Redesigning a minibinder against phospholipase A2

The target was phospholipase A2 from Chondrichthyes, the cartilaginous fishes.

Target sequence: MGSLLFGLISLLTVQLTLTEGHVVRTRSVIELVGMLRCSTGRSISYLTYGCYCGIGGRGWPRDKTDWCCYTHDCCYGKAEDIGCHPKTDSYSWSCRYFTPRCGNIYDECEKMICDCDVQLSKCLKKAVYQRKYSFWPNFLCGRYRPSCSNF

Starting binder sequence: LSAYLEKQQMKFKKAIKKLMKEIKANDDDDDDDDDDGFLTEEEQKKLLEIIDEFEKNNGQDFKF

Structure prediction before any mutation:
């Protein structure tokens, strides 16, 4: 009697946990936004920049900042090619002297994603932020994009 | 179909612009020295909601 009830409760608990785990995740974007703040002092102003910073990329990068984001998209693409999920994995990191660093990461996917994000942070720190690209219309990017082969 | 995608991209940019204004409004106190664009828990939740909404409507690659 009691073991059937416990089995049922355990099954329901596992299903709810798995469902919540798949639907409600910390997103790596929160770590990324934190890293960008660490290195550049900007948090979300890169999410709508140019043709490649933030939402869906197409066409030709507008400037150095946009090239940083294009290269980052290529970096995430490499992770996706081996079965990683850059949008849903989280990782540990820290900020010291305006320099983000990956923490002690054992998962290969999380390590690769964190490395992509650190490289973006370094790239953006060296690039000028041009306000004219801050909310760039994506239809002005054209359709021809660079190859990721140089990455 | 192309017009739909452009409309969804515009909605995303509007939502981000609104969130940026909310972040700045929280910084309009005379106390600017500690806030370097750090997101509160509420602001993080709003950001994730904006991204989730865009991805659901576009089937899509929000990668950064």
């Amino acid at each position: 009697m009691g073991s059937l009830l416990f089995g049922l409760i355990s099954l329901l608990t596992v299903q709810l946990t798995l469902t919540e785990g798949h639907v409600v995740r910390t997103r790596s974007v929160i770590e990324l936004v934190g890293m960008l703040r660490c290195s550049t002092g900007r948090s979300i102003s890169y999410l709508t920049y140019g043709c490649y910073c933030g939402i869906g990329g197409r066409g030709w990068p507008r400037d150095k900042t946009d090239w940083c984001c294009y290269t980052h998209d290529c970096c995430y693409g490499k992770a996706e090619d081996i079965g990683c999920h850059p949008k849903t994995d989280s990782y540990s990191w820290s900020c010291r002297y305006f320099t983000p660093r990956c923490g002690n990461i054992y998962d290969e996917c999380e390590k690769m994603i964190c490395d992509c994000d650190v490289q973006l942070s370094k790239c953006l720190k060296k690039a000028v932020y041009q306000r004219k690209y801050s909310f760039w219309p994506n239809f002005l990017c054209g359709r021809y994009r660079p190859s990721c082969s140089n990455f | 179909l192309s017009a739909y995608l452009e409309k969804q991209q515009m909605k995303f940019k509007k939502a981000i612009k609104k969130l940026m204004k909310e972040i700045k409004a929280n910084d309009d106190d005379d106390d600017d020295d500690d806030d370097d664009g750090f997101l509160t828990e509420e602001e993080q939740k709003k950001l994730l909601e904006i991204i989730d909404e865009f991805e659901k409507n576009n089937g899509q690659d929000f990668k950064f």

Every structure and every change in binding described here was predicted by computation, and none was measured.

1. We begin with F54→W, in the binder's second helix, where the phenylalanine rested against target I55. The thing to know about this replacement is that it was predicted to strengthen the interaction. The tryptophan still touched I55, and binder F64 picked up a contact with target C69. The larger ring probably covered the isoleucine better, and the variant became the current lead.

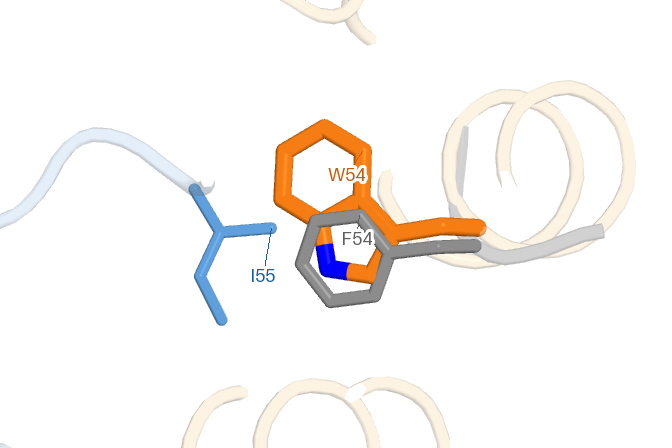
F54→W beside target I55, with the old side chain gray, the new one orange and target residues blue. Dashes in these pictures mark polar contacts in a single prediction; some don't hold up in repeat predictions, and the text doesn't count them.

2. Next came D31→E + D35→S + F62→P, all in loops. D31 had no consistent partner, D35 hydrogen-bonded to the backbone of target S43, I44 and S45, and F62 lay against target V29, G54 and I55. Predicted affinity for this variant went down. The binder shifted, S35 merely grazed target C95, and neither E31 nor P62 held a contact. Losing either the hydrogen bonds or the aromatic packing could have been responsible, and the lead stayed as it was.

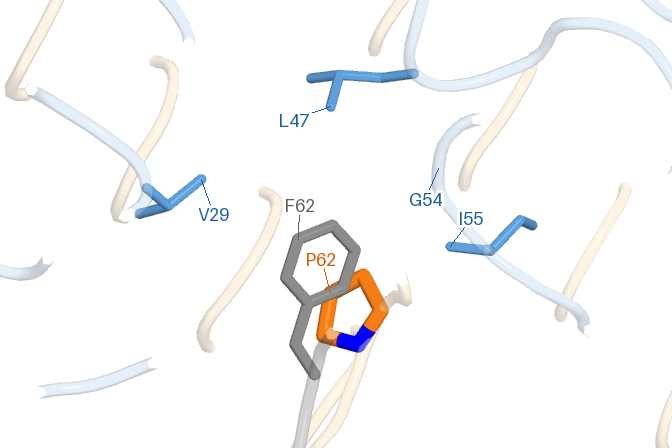
F62→P with target V29, L47, G54 and I55.

3. In F12→L + D35→M + L48→K, the first-helix F12 had touched target T48 and I55, D35 had made those same backbone bonds, and the second-helix L48 had met target R25, R27 and I30. The variant was expected to be far less able to bind, and was dropped. The binder moved: L12 kept only I55, M35 found target F98, and K48 hardly reached R27. Binder K13 also lost its hydrogen bond to target N138. A lysine near arginines may have been unwelcome, but all three sites had changed contacts.

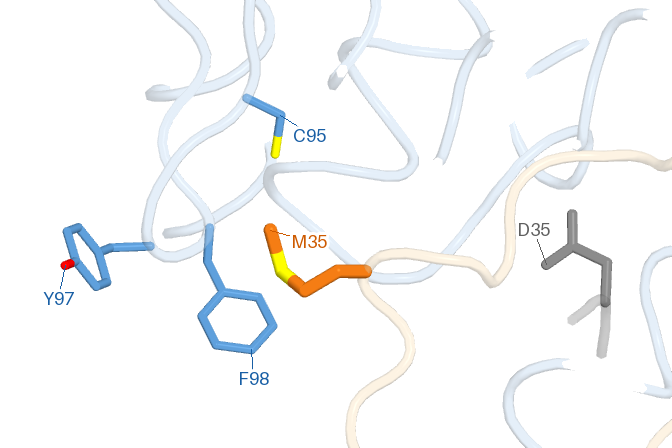
D35→M with target C95, Y97 and F98, the old binder laid onto the new pose.

4. The fourth variant was L1→Q + K17→R + Q60→E. Only K17, in the first helix, had a steady partner, target F135. This binder was predicted to bind more tightly than the current lead, and replaced it. R17 stayed on F135, while Q1 and E60 made no lasting contact. Arginine's flat, charged end can sit well on an aromatic ring, but the unchanged contacts did not reveal which replacement helped.

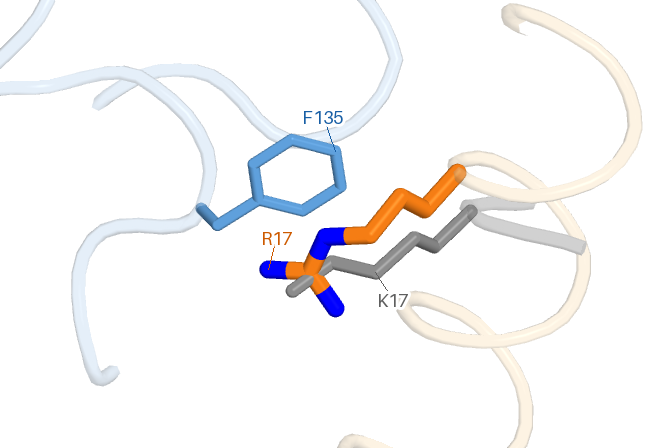
K17→R beside target F135.

5. F38→E + D61→E changed two loop residues, which had touched target W93 and K87 respectively. The pair was computed to be roughly binding-neutral and was not kept. E38 left W93 and just brushed target R37, while E61 remained against K87. The aromatic contact with W93 was apparently dispensable.

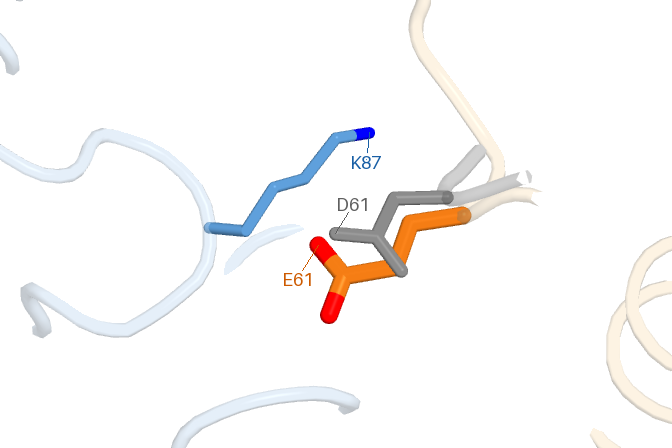
D61→E beside target K87.

6. Then D61→E was tried alone, again starting from an aspartate against target K87. The model suggested that it left affinity about where it was, so the lead did not change. E61 kept K87 and added a salt bridge to target R25. Such a bridge may earn little when it competes with water. Taken with the previous variant, this also implied that F38→E had been close to neutral.

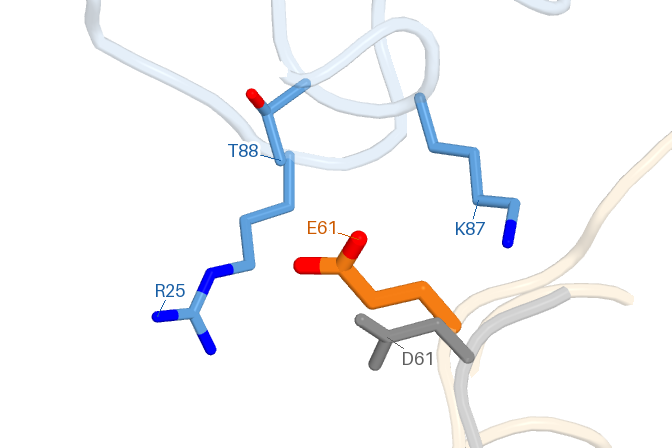
D61→E with target R25, K87 and T88.

7. Now consider M20→H + L48→Y + K63→H. In the first helix, M20 had contacted target I44, S45 and F135. L48 had touched target I30, and K63, in the tail, had formed a salt bridge with target E80. The thing to know here is that the predicted interaction weakened greatly, and the variant was set aside. H20 kept only I44, Y48 stayed on I30, and H63 traded the salt bridge for contact with target G56. Polar rings at two formerly hydrophobic sites might have been costly, as might the lost charge pair.

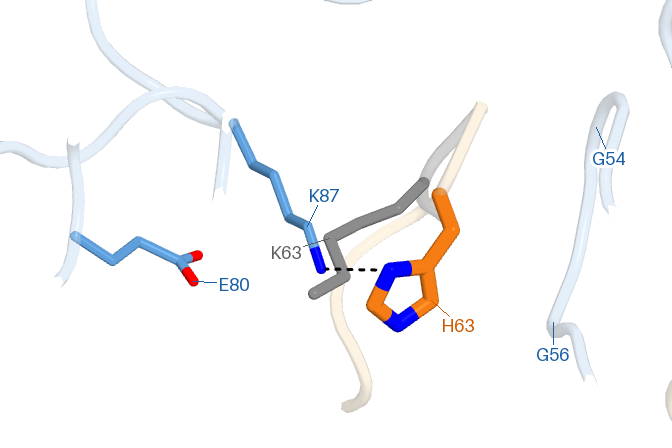
K63→H with target G54, G56, E80 and K87.

8. In K13→V + D36→F + L39→F, the first-helix K13 had lain along target T48, I55 and F135, hydrogen-bonding to N138 and the backbone of W136. In the central loop, D36 had skimmed target W93 and C95, and L39 had touched V33. Predicted affinity went down sharply, and the lead stood. The binder shifted, and V13 retained only T48 and F135. F36 remained marginal, while F39 added target S43 and I44. Valine's inability to make the lysine's hydrogen bonds was a plausible cause, though it was not tested alone.

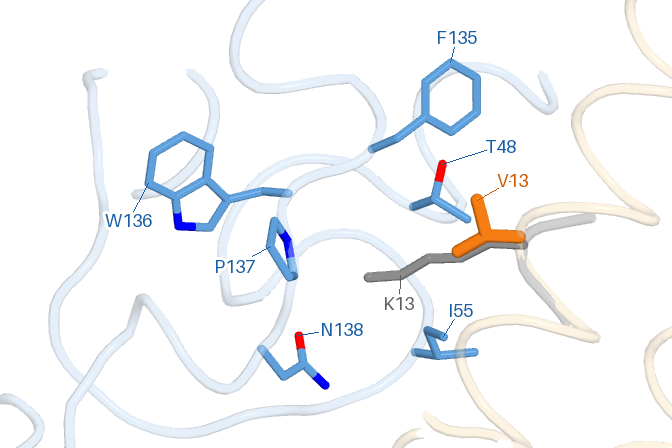
K13→V with target T48, I55, F135, W136, P137 and N138.

9. The next variant was E6→Q + D29→L + F38→E. E6, in the first helix, had grazed target F139, the loop residue D29 had no regular partner, and F38 had rested on target W93. The variant was predicted to be better able to bind, and became the current lead. Q6 and L29 did no more than their predecessors, and E38 only brushed target R37. Nearby, however, binder D34 gained a salt bridge to target R42, and D36 gained hydrogen bonds to target G41 and S45. The benefit may have come from the acidic loop settling differently, with no single replacement clearly responsible.

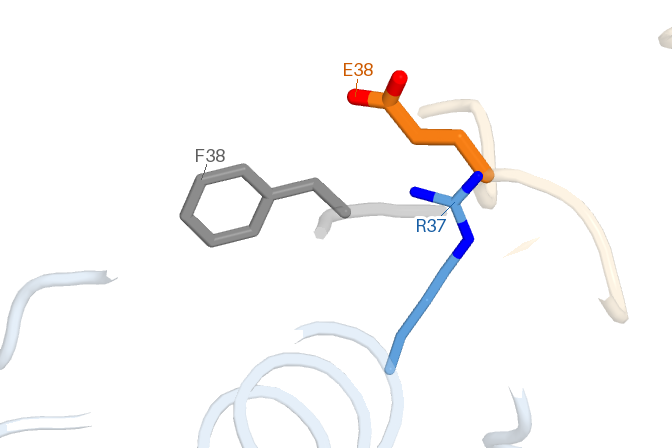
F38→E near target R37, the old binder laid onto the new pose.

10. Then came Q1→H + L39→R + L47→Y. Q1 had lightly touched target N138 and F139, L39 had met target V33 and I44, and the binder's L47, in the second helix, had faced the target's own L47. This variant was predicted to bind far less tightly than the current lead and was discarded. No reliable bound arrangement emerged, so its contacts could not be read. A charge and a bulky polar ring may have suited those hydrophobic surfaces poorly.

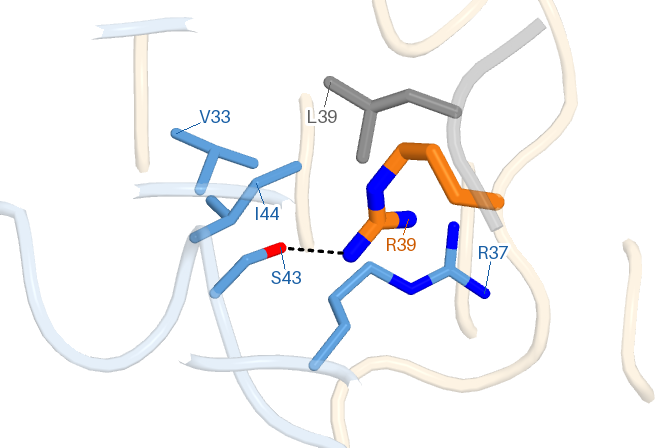
L39→R with target V33, R37, S43 and I44.

11. F64→S changed the binder's last residue, whose ring had nestled among target L32, L36, Y46, L47, C69 and L120. It was a large computed loss for binding and was not adopted. The serine hydrogen-bonded to target H72 but gave up that packing, and the salt bridges from binder D34 and D35 to target R42 and R37 disappeared too. Because this replacement came alone, it argued strongly that the ring anchored the binder in a hydrophobic pocket.

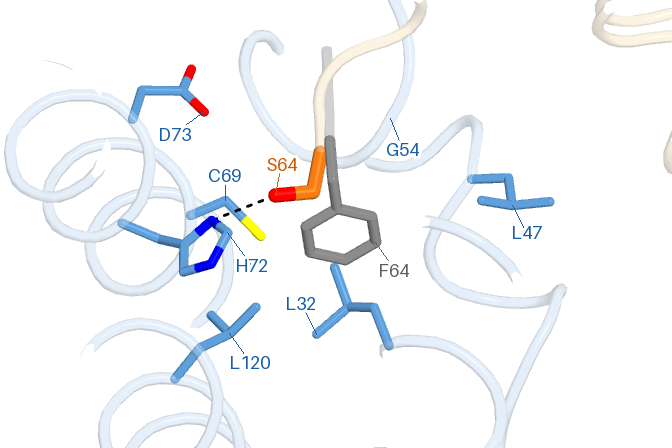
F64→S with target L32, L47, C69, H72 and L120.

12. Q44→Y + L48→F altered the second helix, where both residues had touched target I30 and L48 had also reached T26. The model suggested that affinity was lower than before, so the lead was retained. Y44 had no stable contact, F48 lay against target R27 and I30, and binder L39 lost target V33. Perhaps rigid rings fitted this surface less well than the more flexible originals.

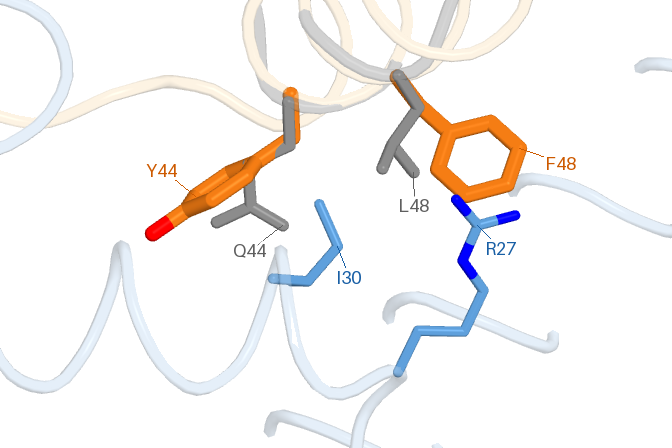
Q44→Y + L48→F with target R27 and I30, the old binder laid onto the new pose.

13. F12→L was then tried by itself, at the phenylalanine spanning target T48 and I55. The thing to know is that it greatly weakened the predicted interaction, and it was rejected. Leucine reached only I55, and the neighboring binder K13 lost its own contact with I55. Hydrophobicity alone seemed insufficient without the ring's size and shape. This replacement could also have accounted for much of the loss in variant 3.

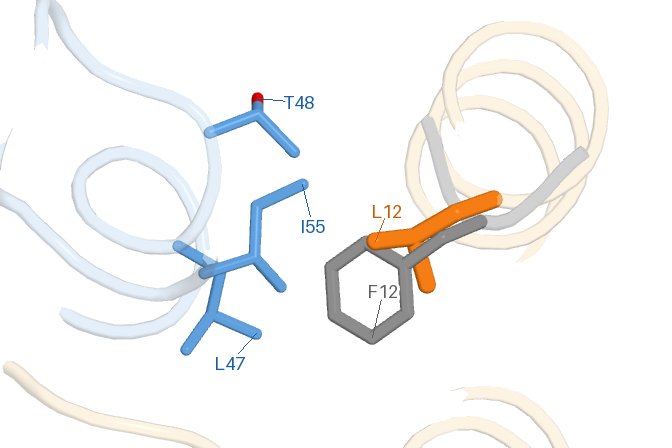
F12→L with target L47, T48 and I55.

14. M20→L + D27→N changed the first helix, where M20 had touched target I44, S45 and F135 and D27 had no steady contact. Predicted affinity went up, and this became the current lead. L20 kept only I44, and N27 still had no partner. Binder D32 gained a backbone hydrogen bond to target R131, although K24 came near that like charge and L39 lost target V33 and I44. These mixed changes did not explain the gain. They did suggest that losing S45 and F135 at position 20 had not been the main trouble in variant 7.

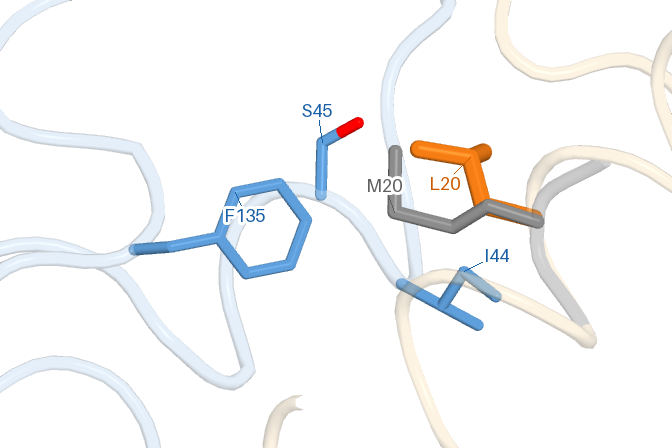
M20→L with target I44, S45 and F135.

15. In L19→Q + D36→R + L39→F, the first-helix L19 had touched target I44, and L39 had skimmed S43 and I44. D36 had by now settled against target R42, hydrogen-bonding to G41 and the backbone of S43 through S45. The variant was expected to be much less able to bind, and was not carried forward. Q19 and F39 both touched I44, but binder L20 lost it. R36 bonded to the backbone of target T40 instead and brought a positive charge near R42, while binder D35 lost its bridge to target R37. The charge reversal was a likely culprit, though a polar residue against I44 may also have hurt.

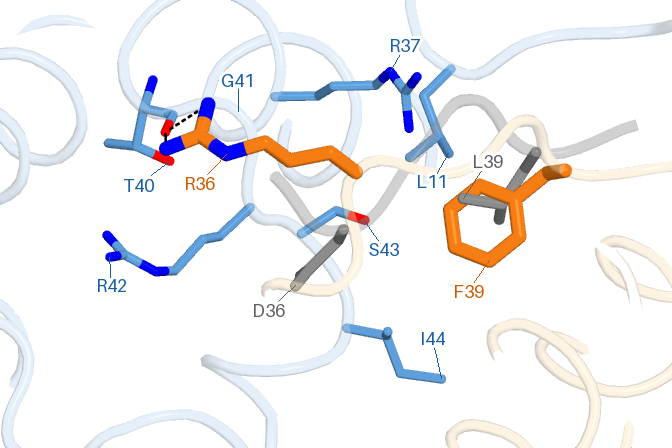
D36→R + L39→F with target R37, T40, G41, R42, S43 and I44.

16. M10→F + Q44→K + D61→E involved a first-helix methionine with no steady partner, a glutamine on target I30 and an aspartate on target K87. The variant was predicted to bind about as tightly as the current lead, which stayed in place. F10 found no partner, K44 kept I30, and E61 kept K87 while approaching the like-charged target E80. Binder F62 lost target L47. These positions seemed fairly tolerant, although opposing effects could have canceled.

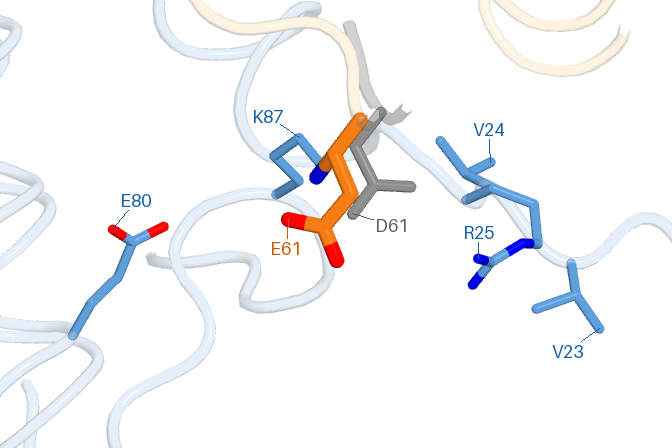
D61→E with target R25, E80 and K87.

The best design overall was variant 14, carrying L1→Q + E6→Q + K17→R + M20→L + D27→N + D29→L + F38→E + F54→W + Q60→E. It was predicted to bind far better than the starting binder, with a confidently modelled interface.

Final binder sequence: QSAYLQKQQMKFKKAIRKLLKEIKANNDLDDDDDDDGELTEEEQKKLLEIIDEWEKNNGEDFKF

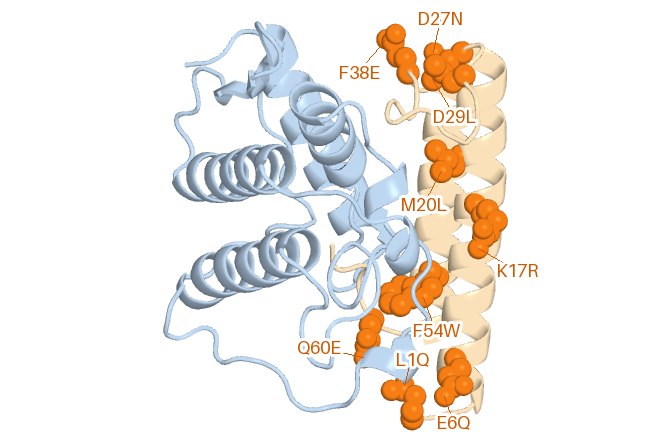
The final complex, with the target pale blue, the binder pale orange and side chains that differ from the start as orange spheres.

So what did this target want? The predictions most clearly favored aromatic side chains at three binder positions, each tested alone: F64 in the pocket lined by target L32, L36, Y46, L47 and L120, F12 across target T48 and I55, and W54 against I55. Shrinking either phenylalanine was very costly in the models.

With less certainty, because those replacements came in groups, the predictions favored keeping F62 near target I55 and the long, hydrogen-bonding K13 by target W136 and N138. They also favored leucines at binder positions 19 and 20 against target I44, and at 47 and 48 against target L47 and I30. The central loop did best with aspartates at 34 to 36, facing target R37, R42 and the S43 to S45 backbone. Binder D52 and E55 paired with target R25, and D52 also with R27, but neither was varied.

The models argued against positive charge beside the target's arginines, polar residues on its hydrophobic patches, and extra aromatic bulk at binder positions 39, 47 and 48. An added polar contact was no guarantee either: a new salt bridge at position 61 brought no clear predicted gain, and a hydrogen bond at position 64 came nowhere near replacing the ring.